User: The target is a bacterial restriction endonuclease type IV Mrr domain-containing protein.

Target sequence: MHYTYLVEAKWHSVKTGNADLHVFQGKLEQKVAWARGVFISWAGFTRDGLEAWGKGKRVICVSGYDLVLMLKNNISFRILMEEKIRRAAETRNLYVKIDEIYPDIIK

Starting minibinder: DKEMADFLADFQAFTSGGTENYEERLNGLIARAKAILKKFGVPVTITEKEQSLSFDIEGLSEDALNVPAALVYLLQLRSEYDAAKAAQ

In silico complex, binder last:
Amino acid sequence: MHYTYLVEAKWHSVKTGNADLHVFQGKLEQKVAWARGVFISWAGFTRDGLEAWGKGKRVICVSGYDLVLMLKNNISFRILMEEKIRRAAETRNLYVKIDEIYPDIIK
Amino acid sequence: DKEMADFLADFQAFTSGGTENYEERLNGLIARAKAILKKFGVPVTITEKEQSLSFDIEGLSEDALNVPAALVYLLQLRSEYDAAKAAQ
């Protein structure tokens, strides 16, 4: 069974905040119930935006930091997504950075 | 899919390479990534003035997500390149 993904990405210098995530949430709610959202923000996410997102939505946050380290270390985007989803379910942390998943990546 | 695999290999080589024909190679990879996404039947909206893109993926393996991840990185690199040129 394959998942349906809604992907939004921004590569400007401003961190993604509450307003952008709410707009994306509205789009995701128009998809099938088992669809997943991936929001890629090069500059990262504000703390207030991530806290507002904590209502059990199926959105995974990816930063430019994640992308650079993932590509440098040949980590599959699929594997990174699966780990982010698992950690979010276990810790209620909506944005787990790649180096929190793989601590040795920064050594 | 051979086209996706070839693209990802060329993307990796580009990120490790030098600056010869940088703009041409960069724009070529961006165009290839967009073509691959269109081949998957995914409508892609890119608004470069707002530095954003969005698309849907339905029924594809999660490995296909490597293409849009590479595209975002390439678009960021192009934004930086364009900014550096404008500052000269």
């Amino acid at each position: 069974m394959h998942y349906t993904y809604l992907v939004e990405a921004k590569w400007h210098s401003v961190k993604t905040g509450n307003a952008d995530l709410h707009v994306f949430q509205g789009k995701l709610e128009q998809k099938v119930a088992w669809a997943r959202g991936v929001f890629i923000s090069w500059a990262g996410f504000t703390r207030d935006g991530l806290e507002a997102w904590g209502k059990g939505k199926r959105v995974i946050c990816v930063s430019g930091y994640d992308l650079v380290l993932m590509l440098k270390n040949n980590i599959s985007f699929r594997i990174l997504m699966e780990e982010k989803i698992r950690r979010a379910a276990e810790t209620r942390n909506l944005y787990v950075k790649i180096d929190e998943i793989y601590p040795d990546i920064i050594k | 899919d051979k086209e996706m695999a070839d693209f990802l290999a060329d993307f990796q080589a580009f990120t490790s390479g030098g600056t010869e024909n940088y703009e041409e190679r960069l724009n070529g990879l961006i165009a290839r990534a967009k073509a691959i996404l269109k081949k998957f039947g995914v409508p892609v909206t890119i608004t470069e003035k707002e530095q954003s893109l969005s698309f849907d993926i339905e029924g594809l393996s999660e490995d296909a997500l490597n293409v849009p991840a590479a595209l975002v990185y390439l678009l960021q690199l192009r934004s930086e390149y364009d900014a550096a040129k404008a500052a000269q």

All structures and binding effects here are computed, with none measured in an assay.

What does p.Gln51Asp do in the binder's second strand?

Reply: Binder Gln51 pairs its backbone with that of target Trp11 and rests against Trp11 and His12. Computed binding is essentially unchanged, so the starting design remains the current lead. Aspartate keeps the same contacts, probably because a hydrogen bond between backbones depends little on the side chain.

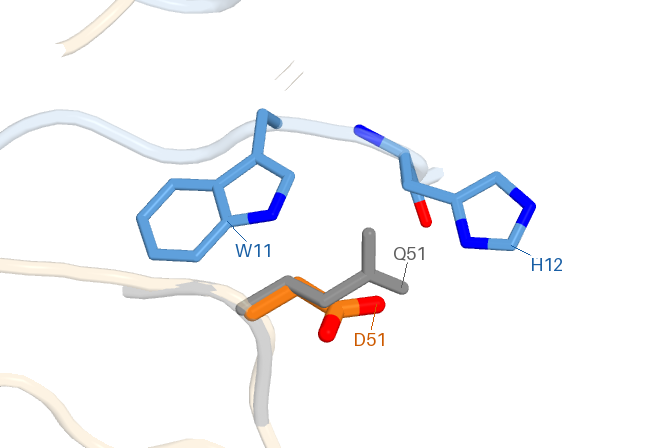
Binder p.Gln51Asp, with the old side chain in gray, the new one in orange, and target Trp11 and His12 in blue. Throughout, dashed lines are the polar contacts of just the one model drawn; some don't hold up in repeat predictions, and the text doesn't count them.

User: What about p.Phe11Trp in the binder's first helix?

Reply: Binder Phe11 lies against target Leu71. Computed binding holds level, and the replacement is not kept. Tryptophan meets the same leucine, while elsewhere binder Glu62 loses contact with target Tyr5. The larger ring seems to find nothing extra to cover.

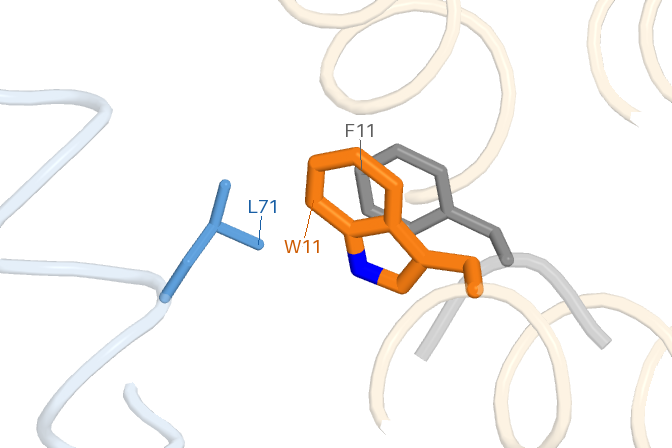
Binder p.Phe11Trp beside target Leu71.

User: And p.Ser52Ala in the second strand?

Reply: Binder Ser52 sits against target Lys10. There is no appreciable change in computed binding, so serine stays. Alanine touches the same lysine, which suggests that the hydroxyl contributes little.

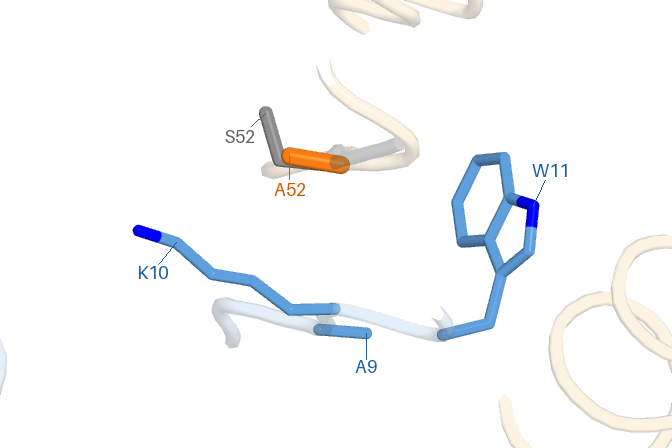
Binder p.Ser52Ala with target Ala9, Lys10 and Trp11.

User: How does p.Tyr73Gly in the third helix fare?

Reply: Binder Tyr73 leans on target Trp42 and Leu71. Computed binding stays about the same, and the starting design is still the current lead. Glycine only grazes Trp42. Binder Asn66 now reaches target Leu71 and binder Gln76 hydrogen-bonds to target Trp42, while binder Leu53 loses its packing against target Ala9 and Trp11. Gains and losses may cancel, or the ring may add little to begin with.

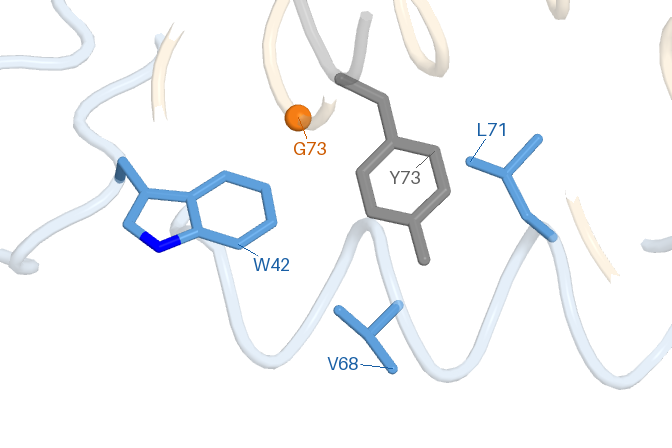
Binder p.Tyr73Gly with target Trp42, Val68 and Leu71.

User: What happens with p.Ile57Thr, in the loop after the second strand?

Reply: Binder Ile57 makes a backbone hydrogen bond with target Tyr5. Computed binding goes up, and this mutant becomes the current lead. Threonine preserves that bond, adds a side-chain hydrogen bond to the Tyr5 backbone and packs against that residue. Binder Asn66 also gains a bond to the backbone of target Ile75, though binder Glu62 lets go of target Tyr5. Threonine branches like isoleucine but carries a hydroxyl, which likely suits the exposed backbone at the end of the paired strands.

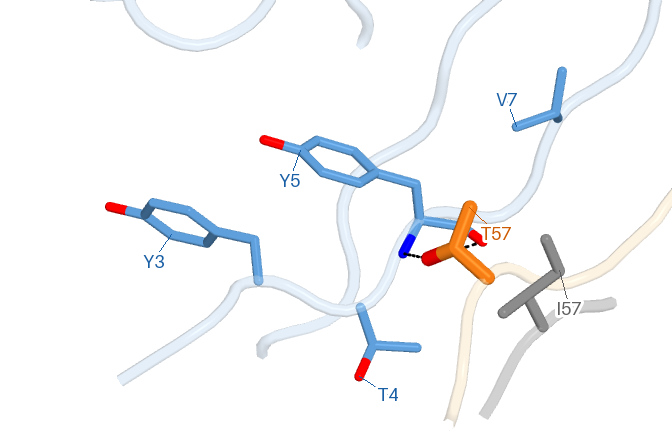
Binder p.Ile57Thr with target Tyr3, Thr4, Tyr5 and Val7.

User: What does p.Glu62Arg do in the third helix?

Reply: Binder Glu62 forms a salt bridge with target Arg78. Computed binding hardly moves, so glutamate stays. The new arginine lies against target Arg78 and Ile79, bringing like charges together. Added packing may offset the repulsion, or the salt bridge may be worth little.

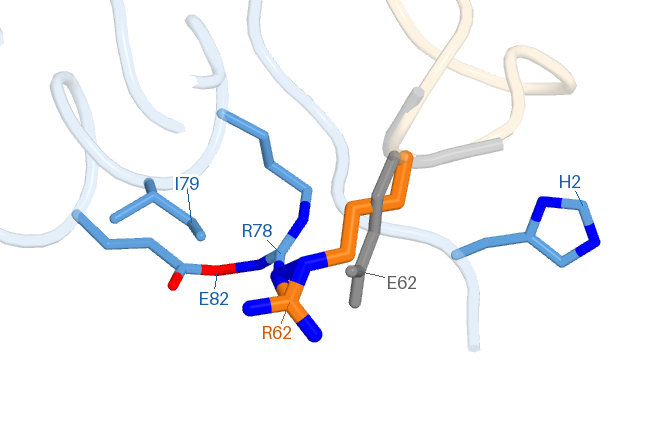
Binder p.Glu62Arg with target His2, Arg78, Ile79 and Glu82.

User: How about p.Tyr73Gln?

Reply: In the current lead, binder Tyr73 contacts target Trp42, Val68 and Leu71. With glutamine, computed binding goes up, and the replacement is carried forward alongside Thr57. Of those partners Gln73 retains only Trp42, and binder Gln12 loses a hydrogen bond to target Asn74, so the contacts do not explain the gain. Perhaps a slimmer side chain fits more easily than tyrosine while keeping packing that glycine cannot supply, though the glycine mutant has a different parent.

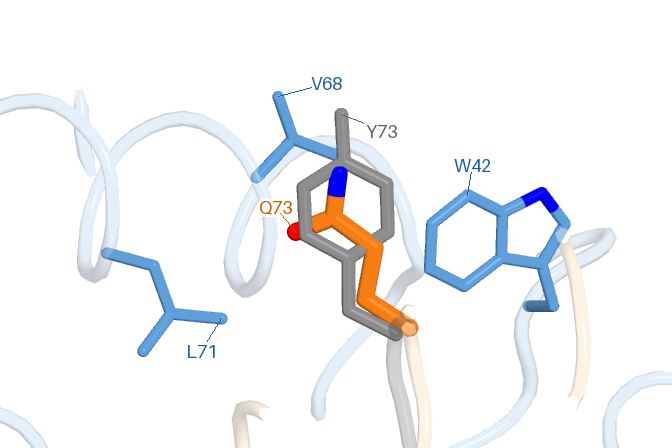
Binder p.Tyr73Gln with target Trp42, Val68 and Leu71.

User: And p.Phe55Gln in the second strand?

Reply: Binder Phe55 packs against target Val7, and their backbones are hydrogen-bonded. Computed binding goes down sharply, so the current lead keeps phenylalanine. Glutamine still pairs with and touches Val7, and it reaches target Leu6 and the Tyr5 backbone, but the binder shifts position. Binder Leu53 comes off target Trp11, binder Asp56 loses its salt bridge to target Lys31, and binder Thr57 loses its backbone pairing with target Tyr5. The hydrophobic ring probably seats the whole strand in a way that a flexible, polar side chain cannot.

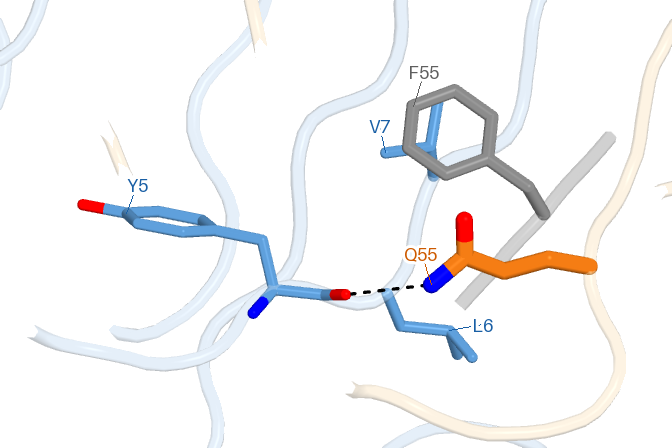
Binder p.Phe55Gln with target Tyr5, Leu6 and Val7, the old binder overlaid on the new pose.

User: What about p.Glu58Asp in the loop?

Reply: Binder Glu58 only brushes target Thr4. The mutant's computed binding is much the same, and it is set aside. Aspartate makes equally faint contact, so shortening this side chain probably gives up little.

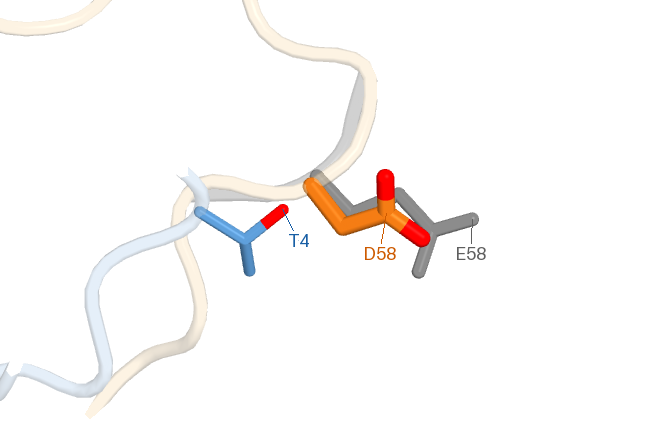
Binder p.Glu58Asp beside target Thr4.

User: What follows from p.Ala69Leu in the third helix?

Reply: Binder Ala69 touches target Leu71 in the current lead. Computed binding goes up, so Leu69 joins Thr57 and Gln73. Leucine settles against target Leu67 and Phe77, and its longer nonpolar side chain likely fills this hydrophobic patch more fully. The backbones of binder Thr57 and Leu60 also gain hydrogen bonds to target Arg78, while binder Asn66 loses its bonds to the target backbone and binder Leu53 leaves target Trp11.

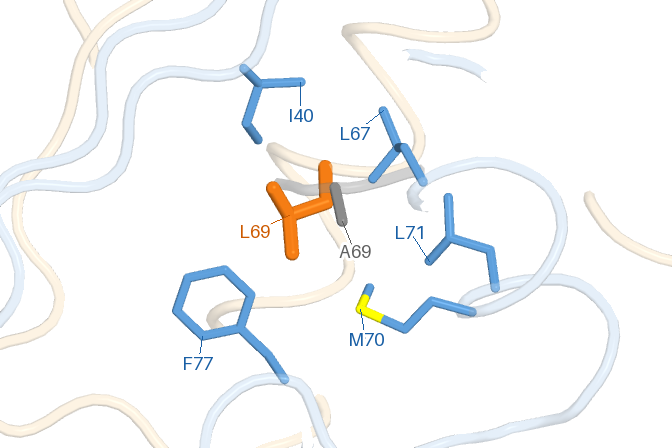
Binder p.Ala69Leu with target Ile40, Leu67, Met70, Leu71 and Phe77.

User: And p.Ala70Ser, one residue along?

Reply: Binder Ala70 has only glancing contact with target Leu71. Computed binding is steady, and alanine stays. Serine is just as marginal, so this position seems too peripheral for a hydroxyl to matter.

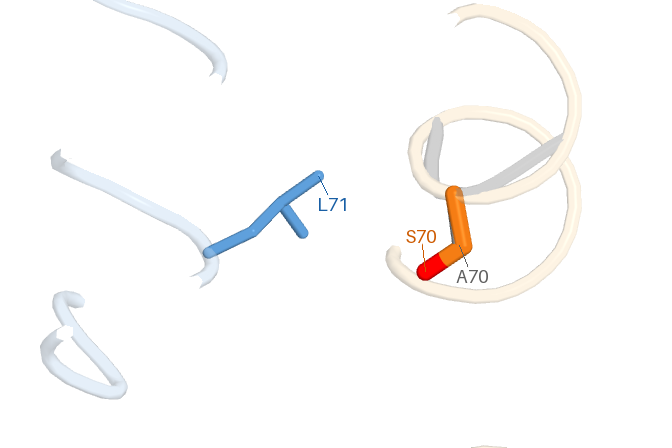
Binder p.Ala70Ser beside target Leu71.

User: How does p.Phe11Val compare with the current lead?

Reply: Binder Phe11 still rests on target Leu71. The replacement leaves computed binding about where it is and is not adopted. Valine makes no lasting contact with the target. Together with the tryptophan mutant, this suggests that the ring's contact is dispensable.

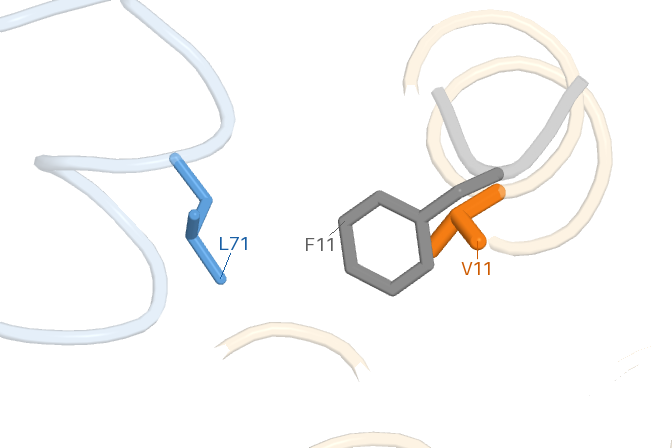
Binder p.Phe11Val with target Leu71.

User: What does p.Glu62Gln do?

Reply: Binder Glu62 now touches and hydrogen-bonds to target Ser76, besides forming its salt bridge with Arg78. Computed binding shows no real change, so glutamate remains. Glutamine stays against Ser76 and hydrogen-bonds to target Asn74 instead. With negative, positive and neutral side chains all tolerated, charge here appears unimportant.

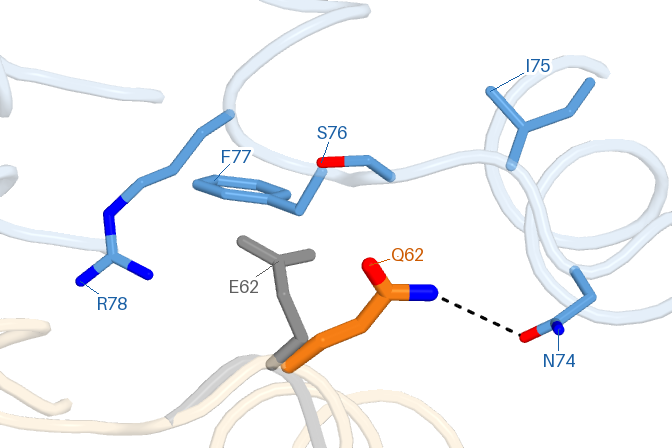
Binder p.Glu62Gln with target Asn74, Ile75, Ser76, Phe77 and Arg78.

User: What about p.Gln76Tyr, further along the third helix?

Reply: Binder Gln76 lies against target Trp11 and Trp42. Computed binding comes out level, leaving the current lead as it is. Tyrosine meets both tryptophans, and binder Val72 gains contact with target Trp42. Glutamine may already cover this aromatic surface adequately.

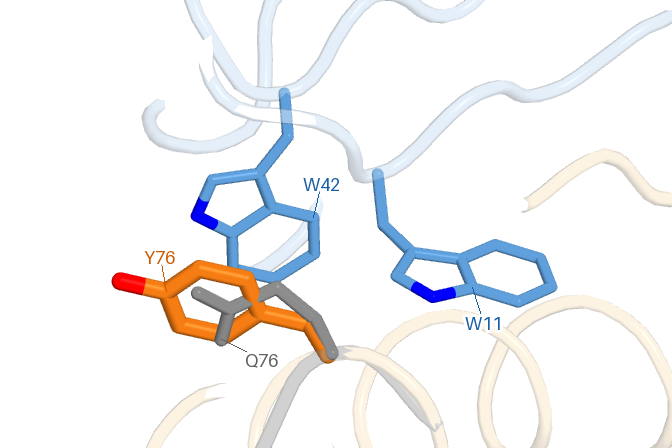
Binder p.Gln76Tyr with target Trp11 and Trp42.

User: And p.Ser61Tyr, in the loop before that helix?

Reply: Binder Ser61 just skims target Arg78. Computed binding is about equal, so serine is retained. Tyrosine finds no stable partner on the target, although binder Leu69 picks up target Leu71. The added bulk probably lies outside the interface.

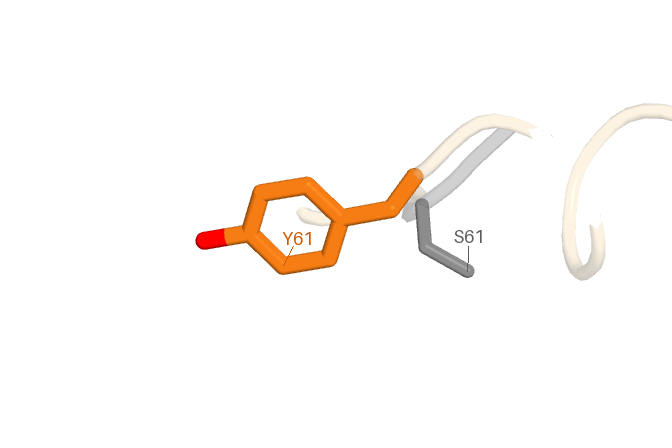
Binder p.Ser61Tyr, with no target residue near enough to draw.

User: What happens with p.Ser52Arg?

Reply: Binder Ser52 still contacts target Lys10. Computed binding is effectively the same, and the replacement is not kept. Arginine forms a salt bridge with target Glu8 but lies against Lys10 and near Lys27, both positively charged. Binder Gln76 and Ser79 also gain hydrogen bonds to target His12. The repulsion may cancel these attractions, or, as the alanine mutant also suggests, this side chain may matter little.

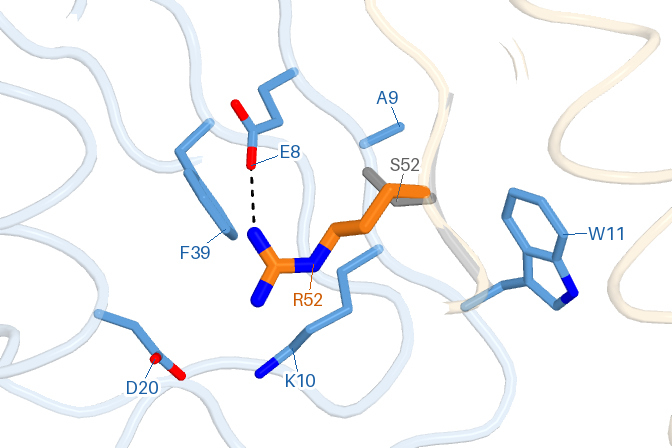
Binder p.Ser52Arg with target Glu8, Ala9, Lys10, Trp11, Asp20 and Phe39.

User: Which design ranks highest overall?

Reply: It is the mutant p.Ile57Thr + p.Ala69Leu + p.Tyr73Gln. Relative to the start, its computed binding goes up by a wide margin, and its interface is predicted with confidence.

Its sequence: DKEMADFLADFQAFTSGGTENYEERLNGLIARAKAILKKFGVPVTITEKEQSLSFDTEGLSEDALNVPLALVQLLQLRSEYDAAKAAQ

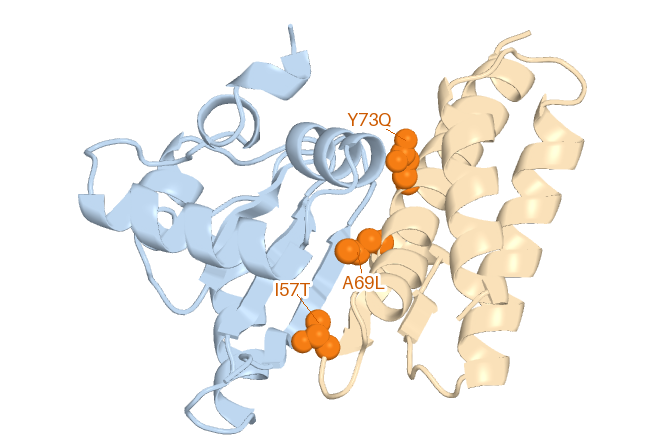
The whole final complex, with the target in pale blue, the binder in pale orange, and the side chains that differ from the start as orange spheres.

User: What does this target want from a binder?

Reply: The predictions favor a binder strand that pairs along the target's own, with the backbones of binder residues 51, 53, 55 and 57 meeting target Trp11, Ala9, Val7 and Tyr5, respectively. They favor keeping hydrophobic phenylalanine at binder position 55, and a threonine at 57 whose hydroxyl can reach the target backbone.

On the binder's third helix, they favor leucine over alanine at position 69, against target Leu67 and Phe77, and glutamine over tyrosine at 73, beside target Trp42. Binder Leu65, Val72, Leu75 and Gln76 complete that face in the model, though of these only Gln76 is varied, with tyrosine doing about as well.

The change to avoid is polar glutamine at binder position 55, which is predicted to shift the binder and greatly weaken binding. The replacements at binder positions 11, 51, 52, 58, 61, 62 and 70 leave computed binding about level, even when a salt bridge is made or broken. Overall, the predictions favor backbone pairing and well-fitted packing over added charge or bulk at the rim.